User: The target is a C-type lectin domain-containing protein from the melanogaster group.

Target sequence: MLRYSVVIIHVLLISSCYGYGGNKGSHDEWRNTTVAIRSQIPSKKNEFPPPKFELIGERYFYIERSVEQNWTTAATTCRQMGGYLASIRSEEELRAISMKVNDYTCYYLGMNDHEVRGNFVSLASGRPAALMWTQNEPDYIPGGESCVAIYNDSEKGMMMVPCSNESNFICQADVET

Starting binder: MSEIEKEFLKVLEEAKKSKNPEIQELVAEMEKRLKILEKKGSPQKIRESMFFFIKFVRRVRRR

Predicted starting complex, target first:
């Protein structure tokens, strides 16, 4: 304790008082969560593309740049907007999306292996997901649940982040990807 | 102390001893960020900063 600077000690005290932590969910709990998300009825389900979605490459996306939410809440928000948390299907699509997001900012995606570790699927379609990992990914979160995000720094690509983080996010309009 | 705080201190202590200029840049940036977060940051933002510091130092070390 005494061998750390006052700033570090103070930061540790602040961090500890919040009670931050990720809890590991069971496979059944995640399966139920996925079913619940997919079963939600969007506010205006016959409009395509839904309001606020923009064409990026060949598909419509909504990029949430202002509101930060944990992964499950972000997934719910995408559903209410008429879409799903996005699966990015190619390097070309990743590049196009990366040009439209803020650098050094985390954006949740819908690709996940929550049901079966190592088996990544699209939240929208349930089909195998394309992953374009940055170096040393997937790097699973110790003591918590891991979610896929993009974080534009000097290396473009996807990484694992805590699902409990409040983060920006990206929705896709289609159900097929 | 939570698991991420323990890990952050371990990684920071090791990173400060590194001769790698890229790691020293990460340390300097993190120390600057912590001073700001001490005054204006939330507990959540502090823990997120710890997470990304750990991840990026490890990325450099694995090269």
């Amino acid at each position: 304790m005494l061998r750390y600077s006052v700033v570090i000690i103070h930061v540790l005290l602040i961090s500890s008082c919040y009670g931050y932590g990720g809890n590991k969910g069971s496979h059944d709990e995640w399966r139920n969560t996925t079913v619940a998300i997919r079963s939600q009825i969007p506010s205006k389900k016959n409009e395509f593309p839904p309001p606020k979605f923009e064409l990026i490459g060949e598909r419509y996306f909504y990029i949430e740049r202002s509101v930060e939410q944990n992964w499950t809440t972000a997934a719910t928000t995408c559903r209410q907007m008429g879409g799903y948390l996005a699966s990015i299907r190619s390097e070309e699509e990743l590049r196009a999306i990366s040009m439209k997001v803020n650098d050094y900012t985390c954006y949740y995606l819908g690709m996940n292996d929550h049901e079966v570790r190592g088996n990544f699927v699209s939240l929208a379609s349930g089909r195998p997901a394309a992953l374009m990992w940055t170096q040393n990914e997937p790097d699973y979160i110790p003591g918590g649940e891991s979610c896929v995000a993009i974080y534009n720094d000097s290396e473009k690509g996807m990484m694992m982040v805590p699902c409990s983080n409040e983060s920006n996010f990206i929705c896709q309009a289609d159900v097929e990807t | 102390m939570s698991e991420i705080e323990k890990e952050f201190l371990k990684v920071l202590e090791e990173a400060k001893k590194s001769k790698n200029p890229e790691i020293q840049e990460l340390v300097a940036e993190m120390e600057k960020r912590l001073k700001i977060l001490e005054k204006k940051g939330s507990p959540q933002k502090i823990r997120e900063s710890m997470f990304f510091f750990i991840k990026f130092v490890r990325r450099v070390r694995r090269r």

Advisor: All structures here are models, and every gain, loss or tie in binding is computed rather than measured.

User: What does Arg47His + Phe51Leu + Arg62Val do to the binder?

Advisor: This mutant ranks worse than the starting design, which remains the running best. Neither settles into a reliable position on the target, so contacts cannot explain the drop.

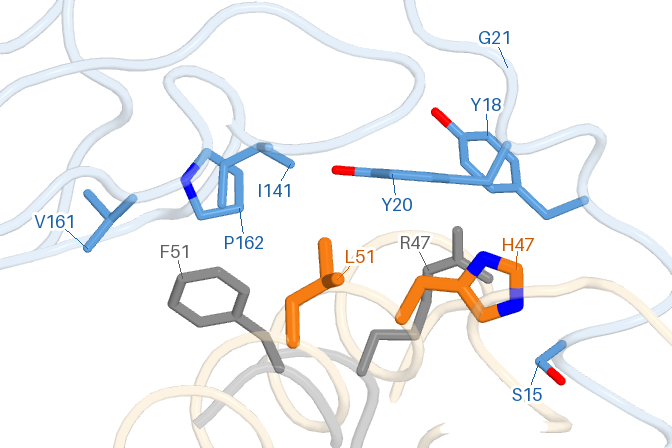
Arg47His + Phe51Leu near target Ser15, Ile141, Val161 and Pro162, with old side chains gray, new ones orange and target residues blue. Throughout, dashed lines are the polar contacts of just the one model drawn; the discussion ignores those that don't recur across predictions.

User: And Ile46Phe, in the third helix?

Advisor: It ranks about the same and is not kept. The placement is as uncertain with the aromatic ring as with isoleucine.

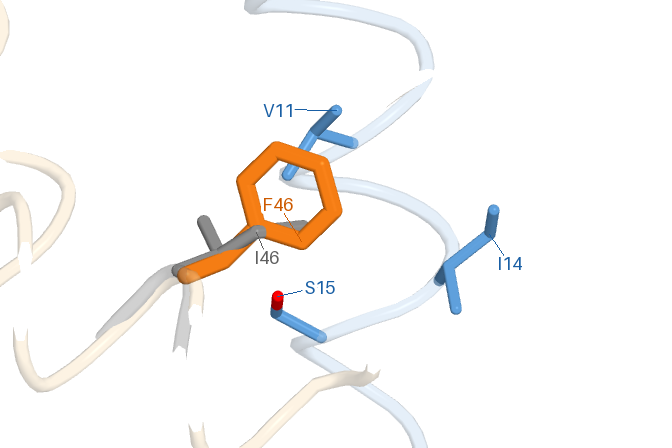
Ile46Phe near target Val11, Ile14 and Ser15.

User: What about Arg33Gln, in the second helix?

Advisor: The mutant ranks far better and becomes the running best. The binder now takes up a defined position, yet Gln33 makes no consistent contact with the target. Removing the positive charge may help indirectly, but the contacts do not show how.

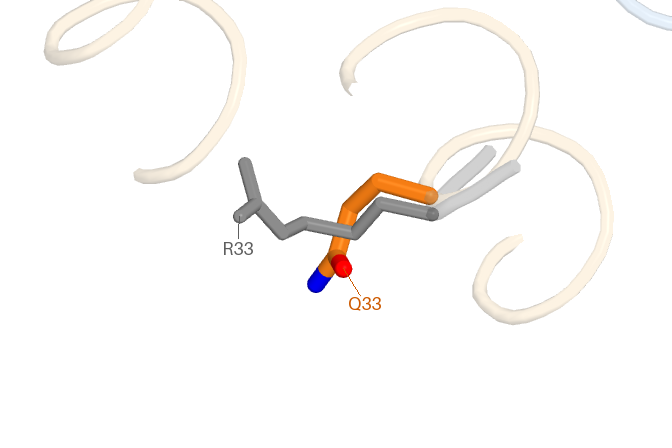
Arg33Gln, with no target residue close enough to draw.

User: How does Gln44Asn + Phe56Lys fare?

Advisor: Binding is predicted to be tighter, so both replacements carry forward. In the third helix, Asn44 trades a hydrogen bond to the target's Ser164 backbone for bonds to Glu68 and the Glu166 backbone. Phe56 lay against target Tyr151 and Met159, whereas Lys56 forms salt bridges with Asp153 and Glu155. A positive charge plausibly suits that acidic patch, but the binder also shifts, and neither replacement can be credited alone.

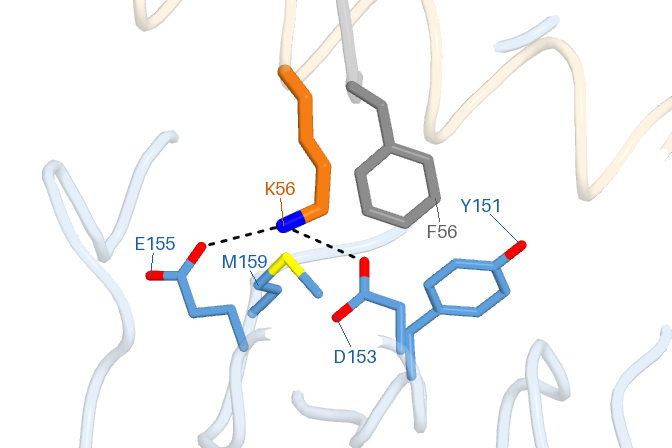
Phe56Lys with target Tyr151, Asp153, Glu155 and Met159.

User: What happens with Lys35Gln + Arg62Ile?

Advisor: It ranks far worse and is dropped. Gln35, in the second helix, rests on target Val7 and removes a like charge near target Arg3, which sounds helpful. But near the binder's C-terminus, Ile62 gives up arginine's salt bridge to target Asp139 and only leans on Asn136. That lost pairing may be the cost, though the binder moves too.

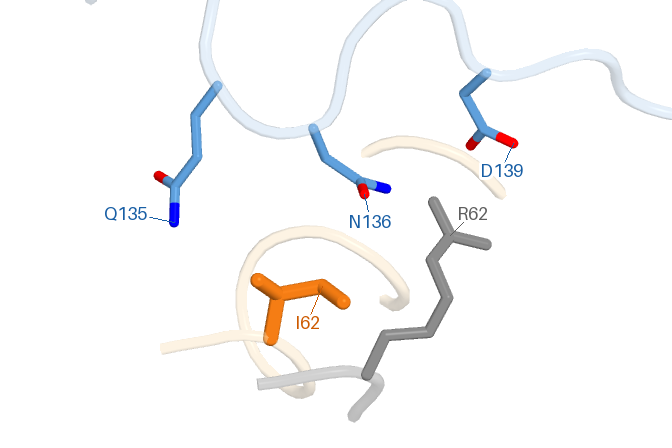
Arg62Ile with target Gln135, Asn136 and Asp139.

User: And Lys55His + Arg63Asn?

Advisor: Predicted binding is much weaker, leaving the running best unchanged. From the third helix, Lys55 forms salt bridges with target Glu137 and Asp139 and a hydrogen bond to the Met160 backbone. Of these polar links, the shorter, mostly neutral histidine retains only a hydrogen bond to Glu137. The terminal residue 63 switches its hydrogen bond from target Gln135 to Asn136, and the binder shifts. I suspect the lysine's loss, but this pair does not isolate it.

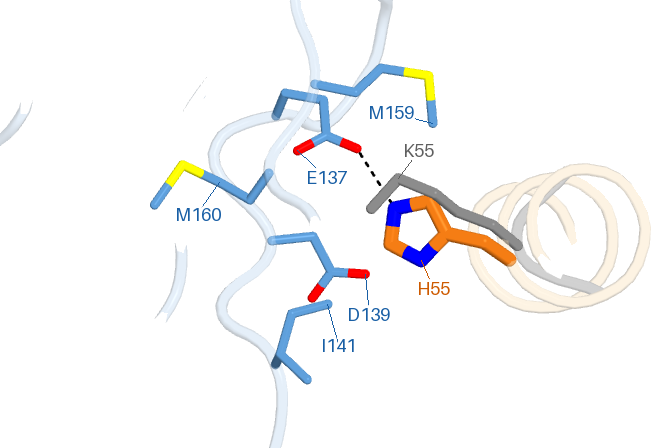
Lys55His with target Glu137, Asp139, Met159 and Met160.

User: What comes of Phe52Thr + Arg62Tyr?

Advisor: This mutant is set aside, as it ranks far worse. The binder's Phe52 sits against target Cys106, Tyr151, Met159 and Val161, and the small threonine reaches only Tyr151 and Met159. Tyr62 finds no lasting partner, and both it and Lys55 lack the former salt bridges to target Asp139. Poorer hydrophobic filling and lost charge pairing could each contribute.

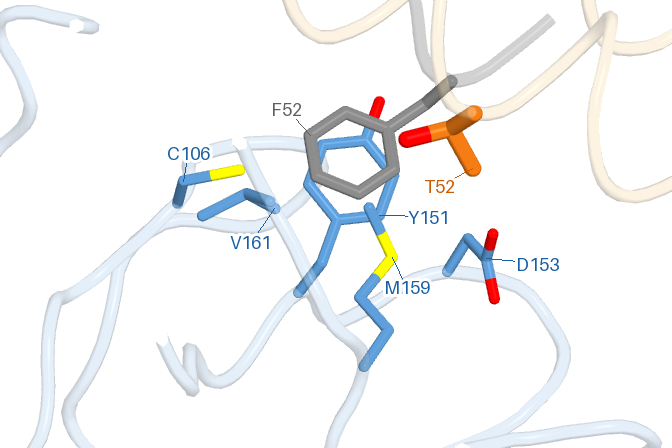
Phe52Thr with target Cys106, Tyr151, Met159 and Val161.

User: How about Glu48Asn + Ile54Thr + Arg58Lys, all in the third helix?

Advisor: It ranks better and is the new running best. Glu48 was hydrogen-bonded to the target's Cys106 backbone. Asn48 still touches Cys106 but bonds to Asn165 and the Glu166 backbone, and a neutral amide may sit more comfortably in this acidic neighborhood. Positions 54 and 58 have no persistent target contact before or after. The binder also shifts, bringing its Glu5 to target Ser15 and its Leu9 to target Tyr4 and Leu12, so the gain belongs to the set.

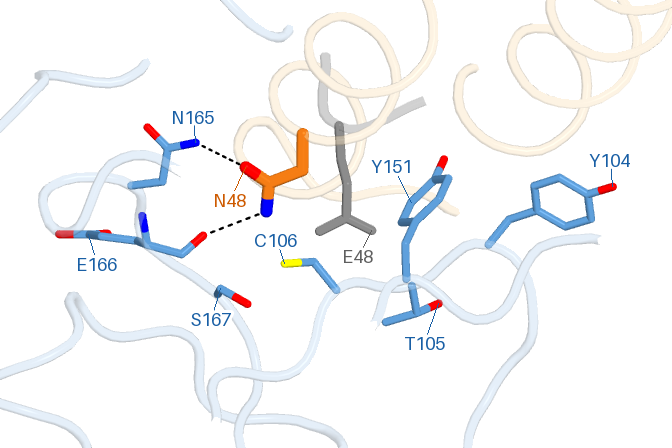
Glu48Asn with target Cys106, Asn165 and Glu166.

User: What does Lys55Arg do by itself?

Advisor: The mutant is predicted to bind much more weakly and is not kept. Arginine preserves the salt bridge to target Asp139 but loses the one to Glu137, along with the bond to the Met160 backbone. Charge alone is evidently not enough, and lysine's compact tip probably fits among these partners better than a broad guanidinium group.

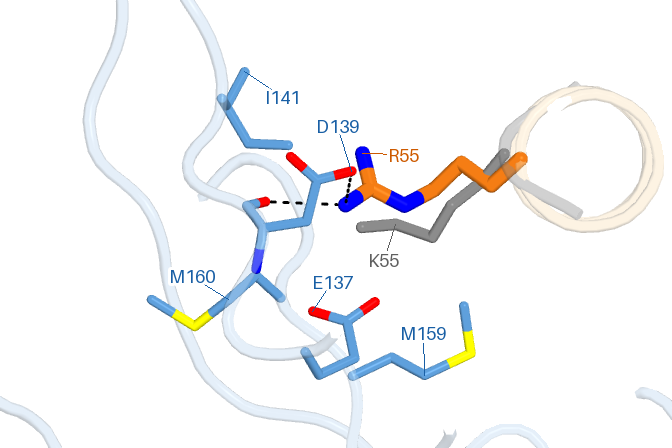
Lys55Arg with target Glu137, Asp139, Met159 and Met160.

User: And Lys55Thr?

Advisor: It also ranks far worse and is discarded. The model no longer places the binder with confidence. Short, uncharged threonine presumably cannot stand in for lysine at the target's acidic loop.

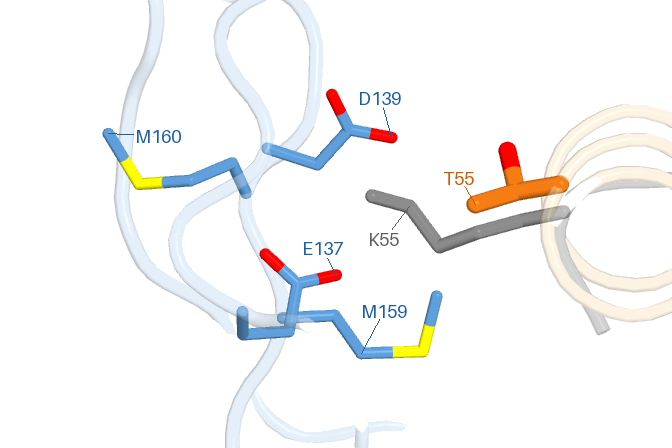
Lys55Thr near target Glu137, Asp139, Met159 and Met160.

User: What is the result of Leu34Val + Arg62Gln?

Advisor: Much weaker binding is predicted, so the running best stands. In the second helix, Leu34 rests on target Val11, while the shorter valine meets Val7 instead, and the binder's Glu38 loses Val11 too. Gln62 merely grazes target Asn136, with no salt bridge to Asp139. Either change could be responsible.

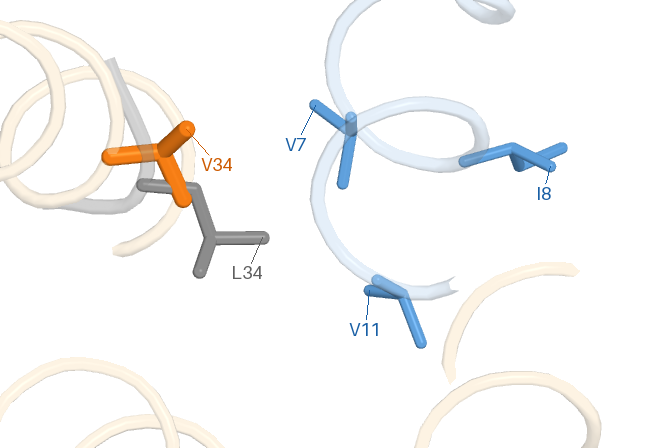
Leu34Val with target Val7, Ile8 and Val11.

User: And Glu5Tyr + Leu34Phe + Phe51Ile?

Advisor: This one ranks far worse and goes no further. In the running best, Glu5 in the first helix touches target Leu12 and bonds to Ser15, Leu34 meets Val11, and Phe51 covers Ile141, Val161 and Pro162. The mutant has no dependable placement. Crowding the target's helix with rings or removing the ring at 51 might explain that, but the effects cannot be separated.

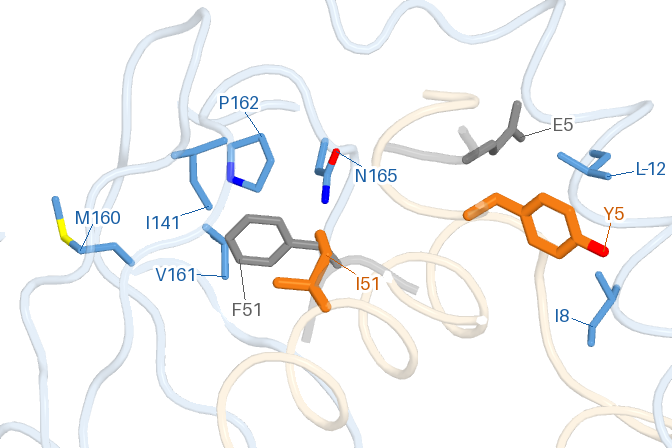
Glu5Tyr + Phe51Ile near target Ile8, Leu12, Ile141, Val161 and Pro162.

User: Where does Ile46Tyr + Arg62Phe land?

Advisor: It ranks worse, and neither replacement is adopted. The binder's Ile46 nestles against Val11, Ile14 and Ser15 on the target's helix. Neither new ring holds a target contact, the salt bridge from 62 is gone, and the binder shifts, losing first-helix contacts. Ile46Phe was neutral in the poorly placed starting design, so ring size alone is not an established cause.

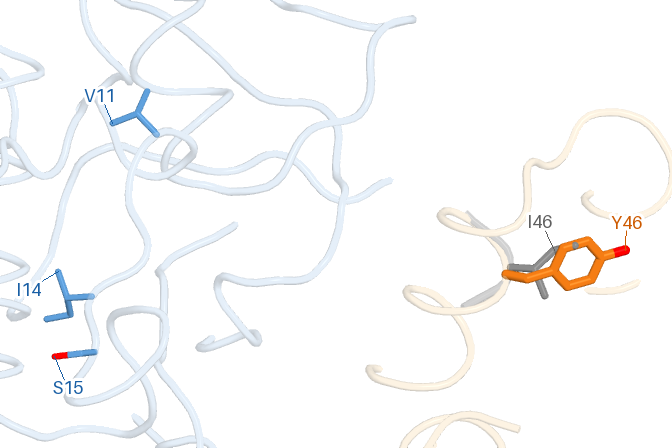
Ile46Tyr with target Val11, Ile14 and Ser15.

User: What about Lys45Arg?

Advisor: It is predicted to bind more weakly, so lysine stays. Early in the third helix, Lys45 makes a salt bridge with target Glu68 and a hydrogen bond to Asn168. Arginine only brushes Glu68 and Thr105, and the binder's Glu29 loses its bond to target Tyr104. As at 55, geometry seems to matter alongside charge.

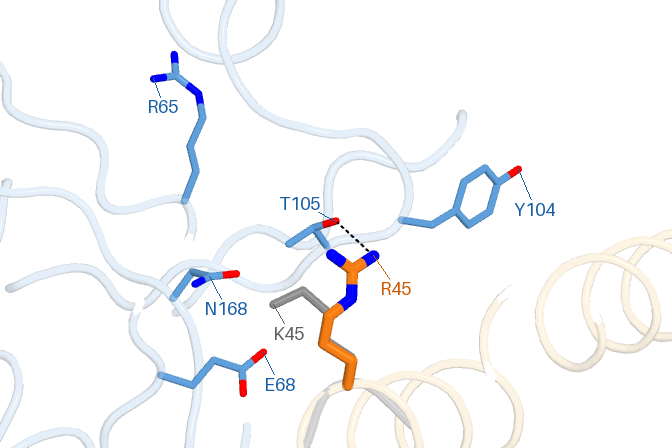
Lys45Arg with target Glu68, Tyr104, Thr105 and Asn168.

User: And Arg59Gln?

Advisor: The ranking is essentially unchanged, and the replacement is not carried forward. Late in the third helix, Arg59 bonds to the target's Gln135 backbone and pairs with Glu155. Glutamine instead forms hydrogen bonds with Glu137 and Asp139, which may compensate.

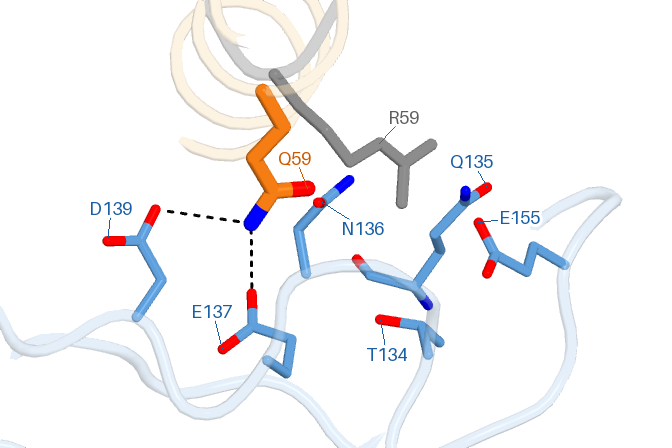
Arg59Gln with target Gln135, Asn136, Glu137, Asp139 and Glu155.

User: How does Ile4Glu + Pro43Lys + Phe52Arg do?

Advisor: The mutant ranks far worse and is left behind. Binder position 4 hardly reaches target Asn165 either way. Pro43, at the start of the third helix, lies against target Ile14 and Tyr18, and lysine loses both. Arg52 gains salt bridges with target Asp153 and Glu155 but abandons Cys106 and Val161, and the binder shifts. The new charge pairs apparently do not repay the lost hydrophobic contact.

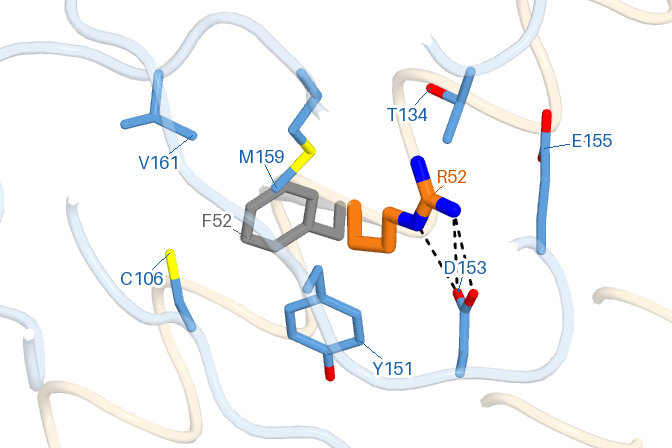
Phe52Arg with target Cys106, Tyr151, Asp153, Glu155, Met159 and Val161.

User: Which design is best overall, and what does this target want?

Advisor: The best carries Arg33Gln + Gln44Asn + Glu48Asn + Ile54Thr + Phe56Lys + Arg58Lys. It ranks far better than the start and has a confidently modelled interface, where Gln33 now touches target Tyr104.

Final binder: MSEIEKEFLKVLEEAKKSKNPEIQELVAEMEKQLKILEKKGSPNKIRNSMFFFTKKVKRVRRR

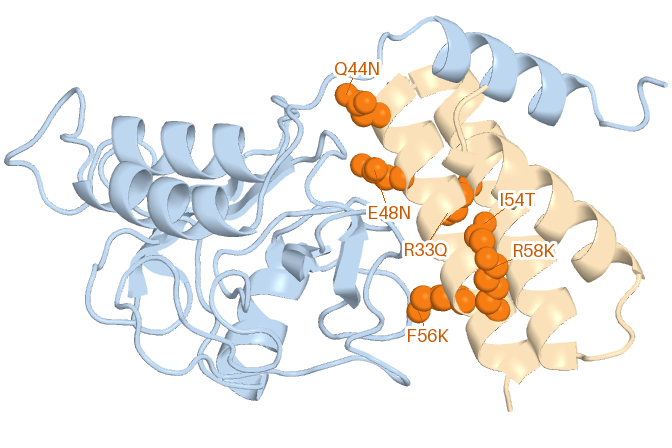
The whole final complex, with the target pale blue, the binder pale orange and side chains that differ from the start as orange spheres.

The predictions favor a third helix that combines hydrophobic contact with precisely placed charges. The binder's Phe51 and Phe52 cover the target surface around Val161, while Leu34, Pro43 and Ile46 meet the nonpolar stretch from target Val11 to Tyr18. The support for these comes from contacts and combined replacements.

Single replacements give firmer evidence for glutamine over arginine at binder position 33, lysine at 55 facing target Glu137, Asp139 and the Met160 backbone, and lysine at 45 facing Glu68. As parts of improved sets, Lys56 suits the target's Asp153 and Glu155, and Asn44 and Asn48 supply hydrogen bonds around its Glu166. Binder position 59 accepts arginine or glutamine.

The predictions argue against exchanging Lys45 or Lys55 for arginine, shortening Lys55, or putting a polar side chain at 52. They also favor keeping Arg62 opposite target Asp139, since every mutant lacking it ranks worse, although it is never replaced alone.